# Designing a minibinder for a Microgenomates glycosyl transferase domain

The target is a glycosyl transferase family 1 domain-containing protein from the Microgenomates group.

Target sequence: MAQHSKIIIGTQAKAIFIGRLDEDTGIAAYRRLAKLRHIKLVEYTNTPDAAKFLPLFDYAFVSRYLTILEALKAGIAVFAHYNNPIKYDYLTLTPFVKYIHIFSDPLTVNLKIDPGEISQGQKWARTQTWSKLAKVYERLWQK

Starting binder: QSISELFRIVLPIFADMIRAIIKKGKGDKDRVKKFILFPLNDIPYEIGEEPISYEELSDEFFDEFMRLLDKKRQ

Predicted structure:
């Protein structure tokens, strides 16, 4: 909505959070990051279809495997928060770790993202969920 | 029952990650149990259901998960 805008500093970056409002989703850290960097944060909680909104945003503040895959497929930058060593292991052991930006302290986050990284992550993500499941069912378990 | 169905769904996606943390956490069953809650809960979170708590992940269910993981590897 830009009807009332006069000359202001460019378009504010927007981030989407998808997840539950608890410690494991990192919402407190994401809210702090958004405040520190003047990002408009839209939060979707308990919203099963929220991933359809991902393409509308500049950043995805998401930290769950399947949600991260959806964000990578949408072609937006992913920032995944951890606050303990088990979540750190979970994020760093993913096959997409090189396409996401993992952080603990919001003050350390670099929002400057290479568009090539976004494109490569999107291309990779589009081959993952469906083909792996289909391959497993066809070859090992069932069809 | 529903936990067992979640195991079958997550194993083909997360098997390598789970095997890596088992190796890393050698002998620390508690650490491995806490780790596997993350992939187990990706489905409930995606579909808006209540997550599985650590307390719900009984030793019996964990042992069954480990058996399924070994079977899937073969």
């Amino acid at each position: 909505m830009a009807q009332h805008s006069k000359i202001i500093i460019g378009t504010q970056a927007k981030a989407i959070f998808i997840g539950r409002l608890d410690e494991d989703t990192g919402i407190a850290a994401y809210r702090r990051l958004a405040k520190l960097r003047h990002i408009k944060l839209v939060e979707y909680t308990n919203t099963p279809d929220a991933a359809k909104f991902l393409p509308l945003f500049d950043y995805a503040f998401v930290s769950r495997y399947l949600t991260i895959l959806e964000a990578l497929k949408a072609g937006i930058a992913v920032f995944a928060h951890y606050n303990n060593p088990i979540k750190y292991d979970y994020l760093t052991l993913t096959p997409f770790v090189k396409y996401i930006h993992i952080f603990s302290d919001p003050l350390t986050v670099n929002l400057k993202i290479d568009p090539g990284e976004i494109s490569q992550g999107q291309k990779w993500a589009r081959t993952q969920t469906w083909s792996k499941l289909a391959k497993v069912y066809e070859r090992l378990w069932q069809k | 029952q529903s936990i067992s169905e979640l195991f079958r769904i997550v194993l083909p996606i997360f098997a390598d990650m789970i095997r890596a943390i088992i190796k890393k956490g050698k002998g620390d069953k508690d650490r491995v149990k806490k780790f596997i809650l993350f992939p187990l809960n990706d489905i409930p979170y995606e579909i808006g259901e209540e997550p599985i708590s650590y307390e719900e992940l009984s030793d019996e269910f964990f042992d069954e998960f480990m058996r399924l993981l070994d079977k899937k590897r073969q």

All structures and outcomes here are computer predictions rather than laboratory measurements.

## 1. K72->A

Does K72->A leave the binder's hold on the target intact?

Yes, predicted binding is essentially untouched. K72, in the binder's tail, rests against the target's W141, while alanine makes no lasting contact. That interaction appears dispensable. The starting design remains the parent, the best design so far, on which each new variant is built.

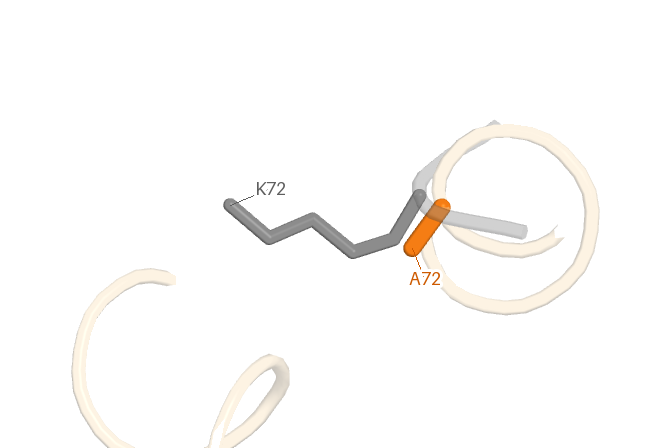
K72->A, with the old side chain gray and the new one orange; target residues, blue in these close-ups, are too distant to appear here. Here and below, any dashes link polar atoms that lie close in one sampled model; the discussion ignores those that don't recur across predictions.

## 2. M17->L

Would M17->L strengthen the binder's grip?

No, it weakens the predicted grip. M17, on the binder's first helix, nestles among the target's Y65, Y90, L93 and T94. With leucine, the complex has no reliable modelled arrangement. Both residues are hydrophobic, so methionine's longer, flexible, unbranched chain probably fits this patch better. M17 stays.

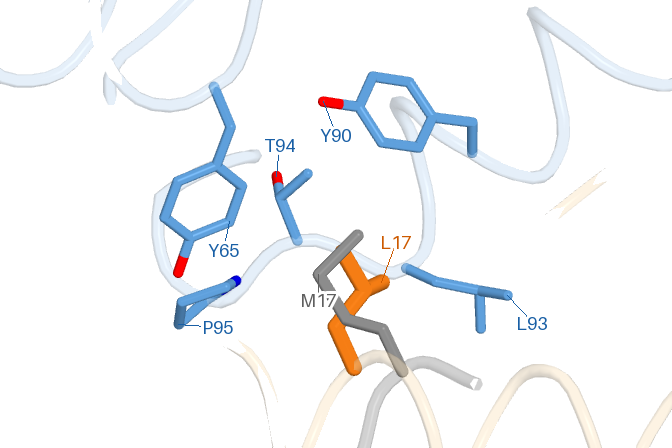
M17->L beside the target's Y65, Y90, L93, T94 and P95.

## 3. E46->K

Is E46->K a help, a hindrance or neither?

A help, according to the prediction. E46, on the second helix, only grazes the target's P48, L66 and T67. Lysine forms a salt bridge with the target's E70, and elsewhere the binder's I21 gains contact with L93. Placing a positive charge near an acid, where a negative one used to be, is the likely benefit. This variant becomes the parent.

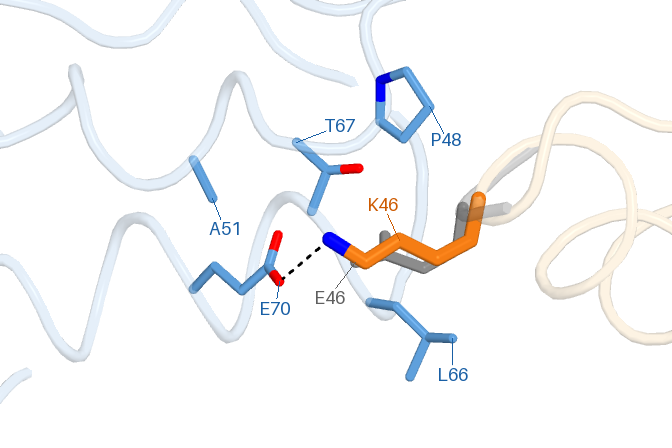
E46->K with the target's P48, A51, L66, T67 and E70.

## 4. D42->N

Does binding survive D42->N?

No, predicted binding is severely impaired. In the parent, D42 on the second helix forms a salt bridge with the target's R64, hydrogen-bonds to Y90 and lies against L66. Asparagine leaves no trustworthy model of the complex. Since it is nearly the same size as aspartate, the loss of the charged carboxylate is the probable cause. D42 is retained.

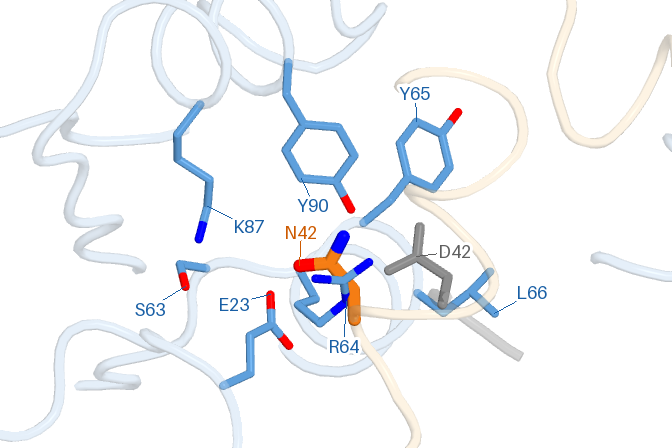
D42->N overlaid on the parent's pose, near target residues including R64, L66 and Y90.

## 5. N41->V

Would N41->V tighten the hold on the target?

No, the modelled hold is far weaker. N41, also on the second helix, merely brushes the target's R64, yet the valine variant has no convincing bound position. So faint a contact doesn't explain so large a loss, and the parent keeps its asparagine.

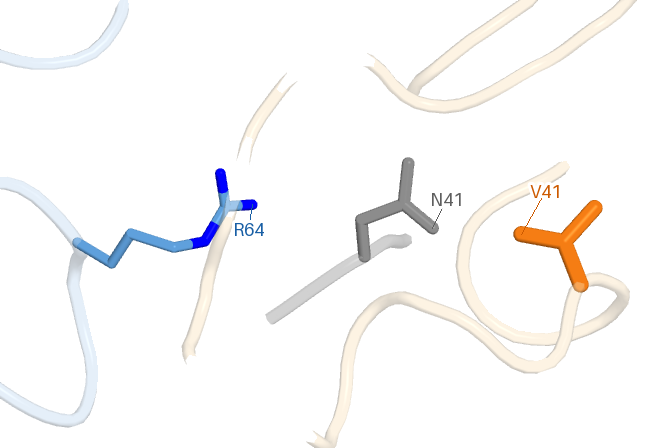
N41->V overlaid on the parent's pose, beside the target's R64.

## 6. P51->E

What is the verdict on P51->E?

A major predicted hindrance. P51 lies in the loop after the second helix, just within reach of the target's R20. Glutamate might seem a natural partner for arginine, but the variant cannot be placed on the target with confidence. Proline restricts the backbone, so it may be holding this loop in a useful shape. It stays.

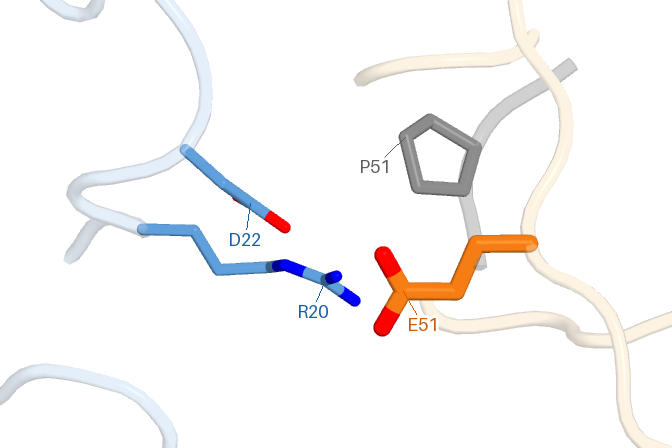
P51->E overlaid on the parent's pose, with the target's R20 and D22.

## 7. Y45->H

Does Y45->H leave binding intact?

Yes, computed binding hardly moves. Y45, late in the second helix, leans on the target's R20 and R64. Histidine keeps these contacts, adds G19 and T25, and hydrogen-bonds to the backbone of R20. Either flat, polar ring seems to suit the arginines, and the extra contacts bring no clear advantage. The parent is unchanged.

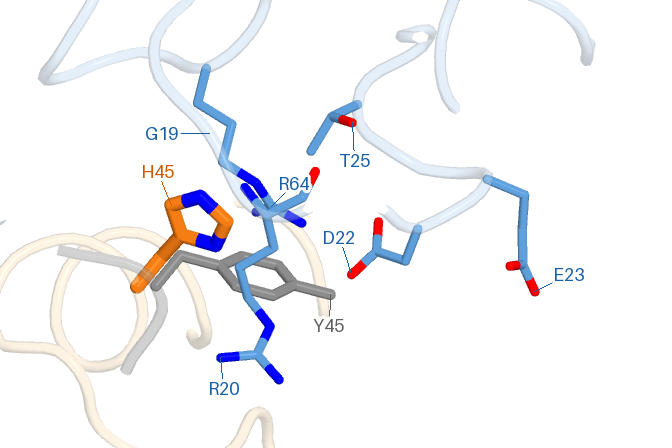
Y45->H among the target's G19, R20, D22, E23, T25 and R64.

## 8. I13->A/Y45->A/L68->I

Would I13->A/Y45->A/L68->I give the binder a firmer grip?

No, the predicted grip weakens sharply. In the parent, I13 on the first helix meets the target's W130 and L133, Y45 lies against R20 and R64, and L68 on the third helix has no persistent target contact. The variant yields no dependable complex and is dropped. Trimming large interface residues to alanine plausibly removes useful packing, though no single substitution can be blamed.

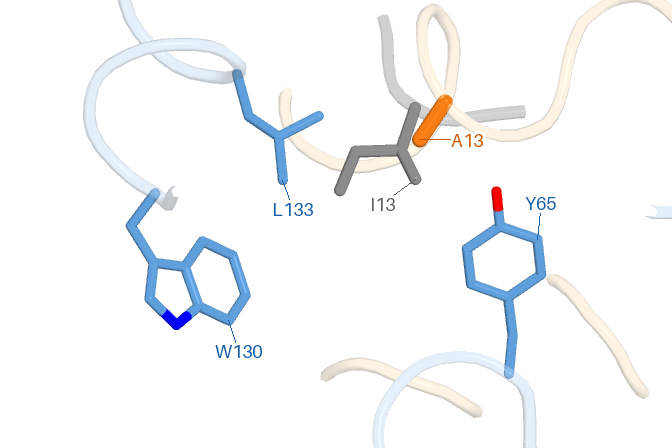
I13->A from this variant, with the target's Y65, W130 and L133.

## 9. D42->H

Does D42->H help, hinder or do neither?

It is predicted to hinder binding badly. Histidine replaces the aspartate that pairs with the target's R64 and hydrogen-bonds to Y90, and no credible binding arrangement remains. Asparagine and histidine can both form hydrogen bonds, but neither supplies a negative charge, which suggests that polarity alone is insufficient here. D42 stays.

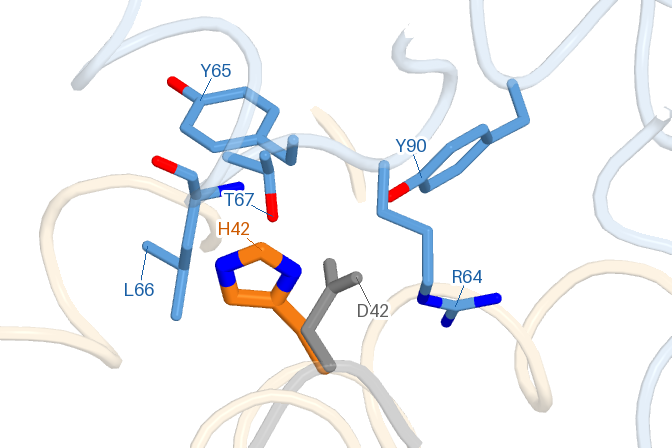
D42->H overlaid on the parent's pose, with the target's R64, Y65, L66, T67 and Y90.

## 10. K71->E

Is binding preserved with K71->E?

Yes, the prediction is about the same. Position 71, on the third helix, has no stable contact with the target as either lysine or glutamate. Elsewhere, the binder's I47 picks up the target's Y137 and its E49 picks up W141, without evident benefit. The charge reversal is tolerated but not carried forward.

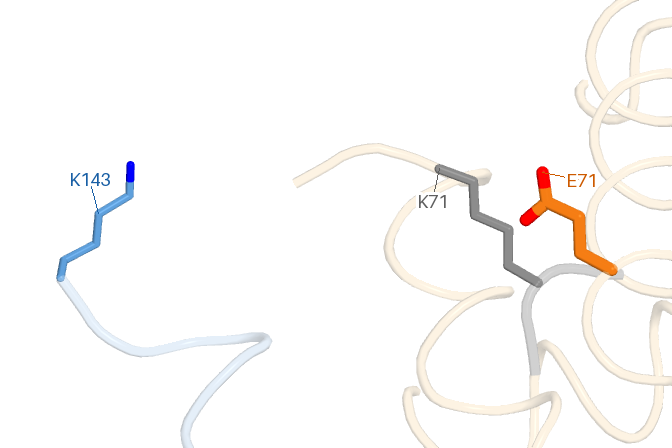
K71->E near the target's K143.

## 11. R8->Q/F14->L/A15->L

Would R8->Q/F14->L/A15->L strengthen the interaction?

No, the modelled interaction is much weaker. All three positions are on the first helix, where F14 sits against the target's Y65 while R8 and A15 make no sustained target contact. The variant's placement is uncertain. Losing the aromatic pairing with Y65 could matter, but so could the other substitutions. The parent stands.

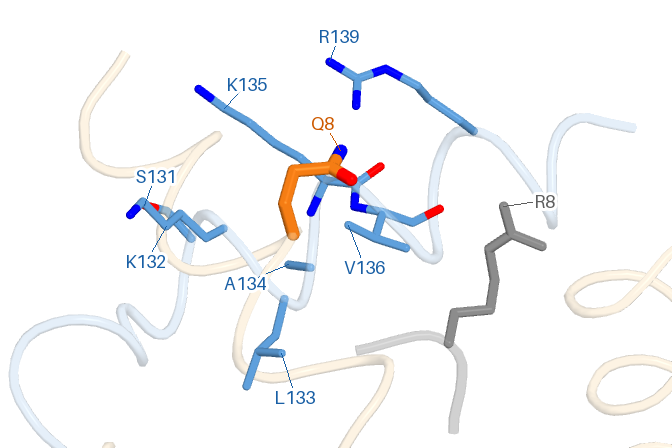
R8->Q from this variant, overlaid on the parent's pose near target residues including K132, K135 and R139.

## 12. N41->G

How does N41->G rate: help, hindrance or neither?

A severe hindrance, by the prediction. Glycine removes the side chain that skims the target's R64, and, as with valine, no reliable complex emerges. That such different replacements both fare poorly hints that asparagine's polar amide matters, perhaps for local structure, though the contacts don't reveal how. N41 is kept.

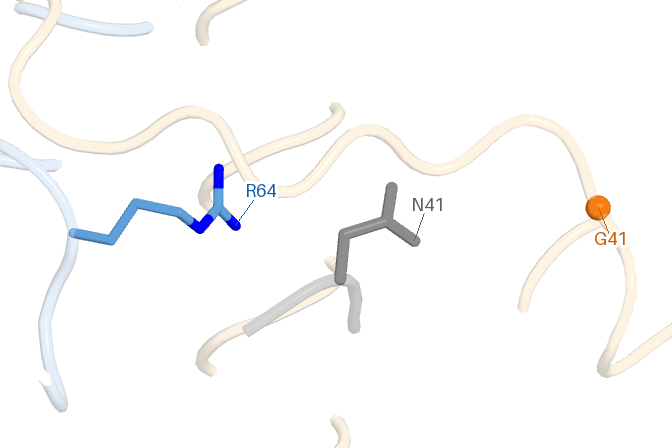
N41->G overlaid on the parent's pose, next to the target's R64.

## 13. P12->W/F14->I/L37->Y

Does P12->W/F14->I/L37->Y leave binding intact?

No, expected binding falls steeply. On the parent's first helix, P12 grazes the target's Y137 and F14 contacts Y65, while L37 on the second helix has no consistent target partner. The variant has no well-defined bound position and is discarded. Added bulk or the loss of F14's ring could be responsible. Both variants that replace F14 do badly, but neither changes it alone.

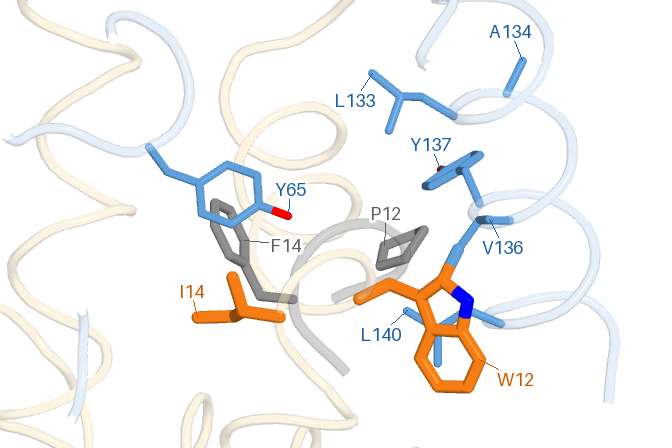
P12->W and F14->I, with target residues including Y65, L133, V136 and Y137.

## 14. I21->H/F38->L/I47->L

Would I21->H/F38->L/I47->L improve the binder's grip?

Yes, it greatly strengthens predicted binding. On the first helix, I21 lies against the target's D89 and L93. Histidine gives up L93 but adds a hydrogen bond to D89, a sensible match for an acidic neighbor.

On the second helix, L38 preserves what F38 did, packing against the target's I86, K87 and Y90 and hydrogen-bonding to R64 through the backbone. L47 lightly touches the target's P48, where I47 had no regular contact. Leucine also generally suits helices better than isoleucine. Any of these changes could contribute, and all three enter the new parent together.

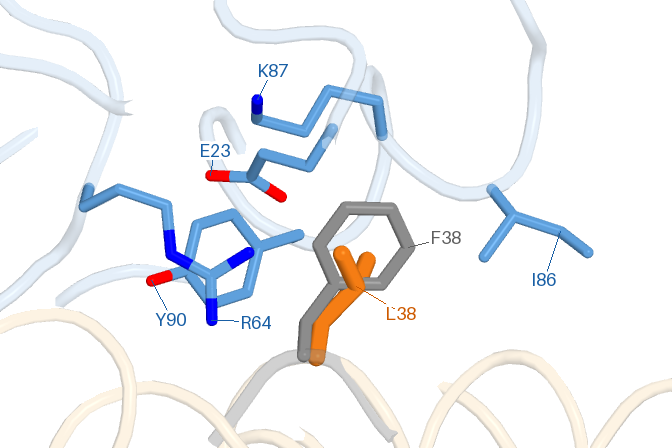
F38->L from this variant, with the target's E23, R64, I86, K87 and Y90.

## 15. K72->Y

Is K72->Y a help, a hindrance or neither?

A predicted help. In the current parent, K72 no longer has a steady target contact, and tyrosine makes none either. The binder's I13 does gain packing against the target's V136, so the effect may be indirect, but the contacts at position 72 don't account for it. Y72 joins the parent.

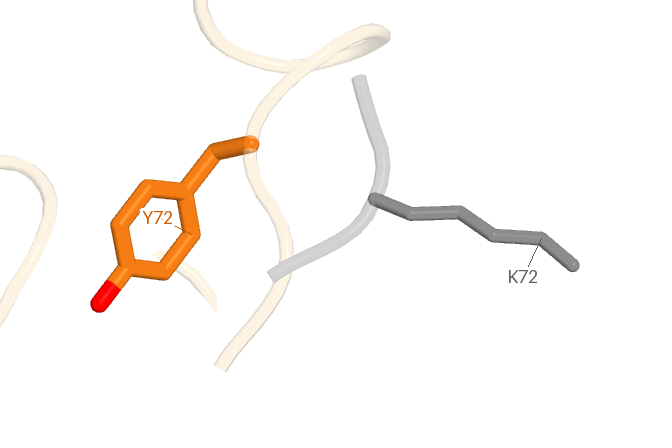
K72->Y with the old binder overlaid on the new pose and no target residue close enough to draw.

## 16. K34->Q

Does binding hold up under K34->Q?

Yes, it is essentially unchanged in the model. Lysine and glutamine both rest against the target's I86 from the second helix, so charge seems unimportant here. Elsewhere, the binder's L47 contacts the target's R139, and E49 forms a salt bridge with that arginine. Meanwhile, I9 and I13 lose the target's V136, and H21 stops packing against D89. With no net gain, K34 stays.

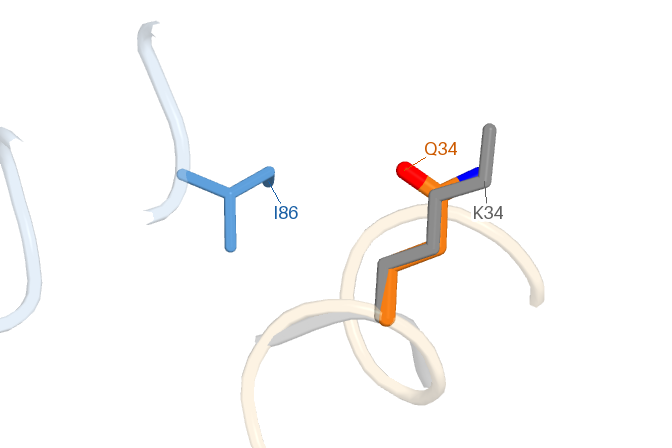
K34->Q beside the target's I86.

## 17. K46->D

Would K46->D strengthen the binder's hold?

No, it weakens the computed hold. K46 forms a salt bridge with the target's E70 and lies along L66 and Y137, whereas aspartate only skims L66. The binder's I9 and I13 also lose the target's V136, and L47 loses L140. Both acids seen at position 46 fare worse than lysine, consistent with E70 favoring a positive partner. K46 remains.

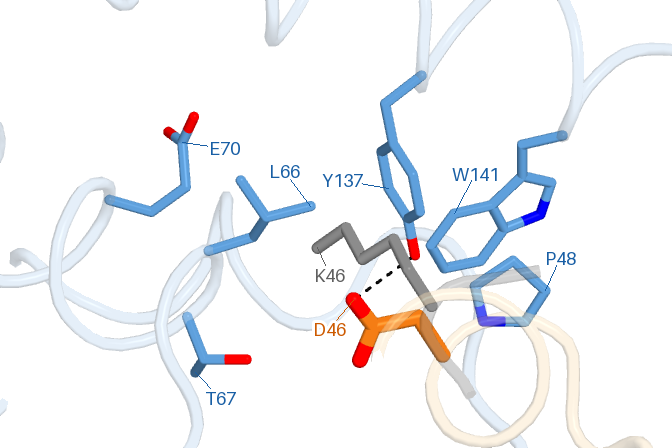
K46->D with the target's P48, L66, T67, E70, Y137 and W141.

## 18. P12->Q

What is the verdict on P12->Q?

Neither help nor hindrance, going by the prediction. P12, on the first helix, has a backbone hydrogen bond with the target's K132. Glutamine loses it and just brushes R139. Neither that bond nor proline's rigidity appears essential, but the parent keeps P12.

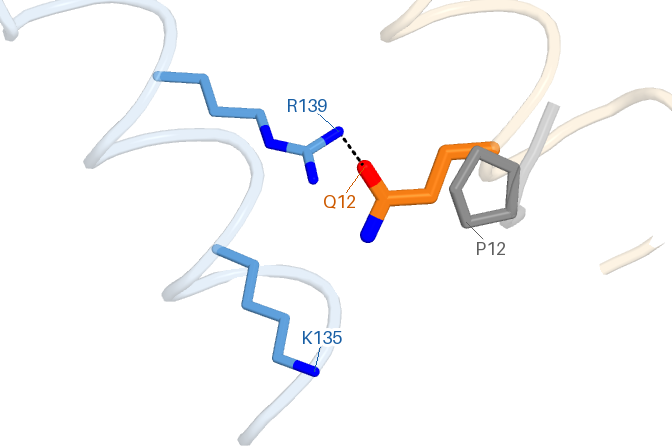
P12->Q near the target's K135 and R139.

## 19. G48->N

Does G48->N leave binding intact?

Yes, predicted binding stays roughly where it was. G48, in the loop just past the second helix, makes glancing contact with the target's R20. Asparagine settles against the target's N46 instead. There seems to be room for a small polar side chain but little to gain from it, so glycine is retained.

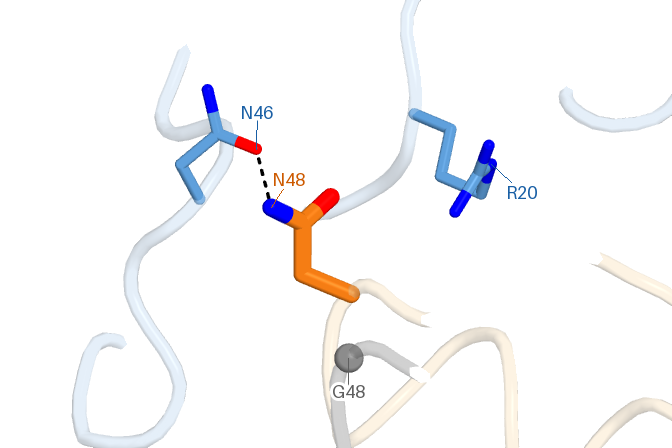
G48->N with the target's R20 and N46.

## What this target wants from a binder

The best design comes from variant 15 and carries I21->H/F38->L/E46->K/I47->L/K72->Y. Its predicted binding is far better than the starting design's, and its interface is modelled with confidence.

Final binder: QSISELFRIVLPIFADMIRAHIKKGKGDKDRVKKFILLPLNDIPYKLGEEPISYEELSDEFFDEFMRLLDKYRQ

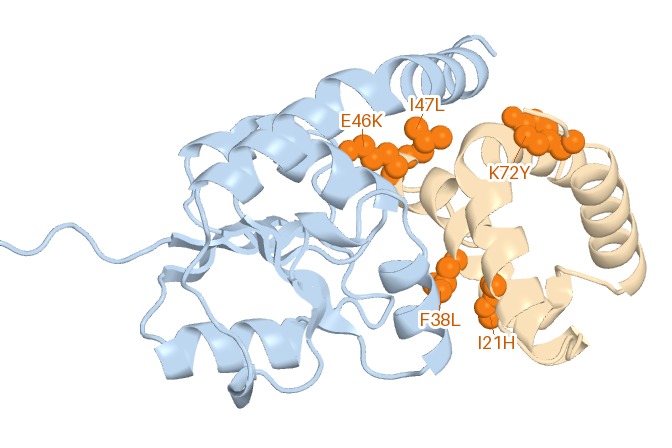
The final complex, with the target pale blue, the binder pale orange and the side chains that differ from the start shown as orange spheres.

The predictions favor a hydrophobic face built from the binder's first two helices. Flexible M17 fits among the target's Y65, Y90, L93 and T94, with F14 also against Y65. F35, L38 and P39 cover the surface around the target's I86 and Y90, and position 38 need not be aromatic. The binder's I9, I13, I43 and L47 extend the packing across the target's V136, L140 and W141, though their individual contributions are untested.

Around this face, the predictions favor complementary charges. The best supported are aspartate at binder position 42, facing the target's R64 and Y90, and lysine at 46, facing E70. The binder's H21 and K24 offer a hydrogen bond and a positive charge to the target's D89, while E5 pairs with K143. At position 45, either tyrosine or histidine suits the target's R20 and R64. Tyrosine is preferred at 72, for reasons that remain unclear.

The predictions argue against removing the charge at 42, placing an acid at 46 or swapping M17 for leucine, and they suggest caution with combinations that shrink I13 and Y45 or replace F14. Binder positions 12, 34, 48 and 71 each tolerate a polar replacement. Light contact is no guarantee of freedom, however: N41 and P51 scarcely reach the target, yet every replacement tried there sharply reduces predicted binding.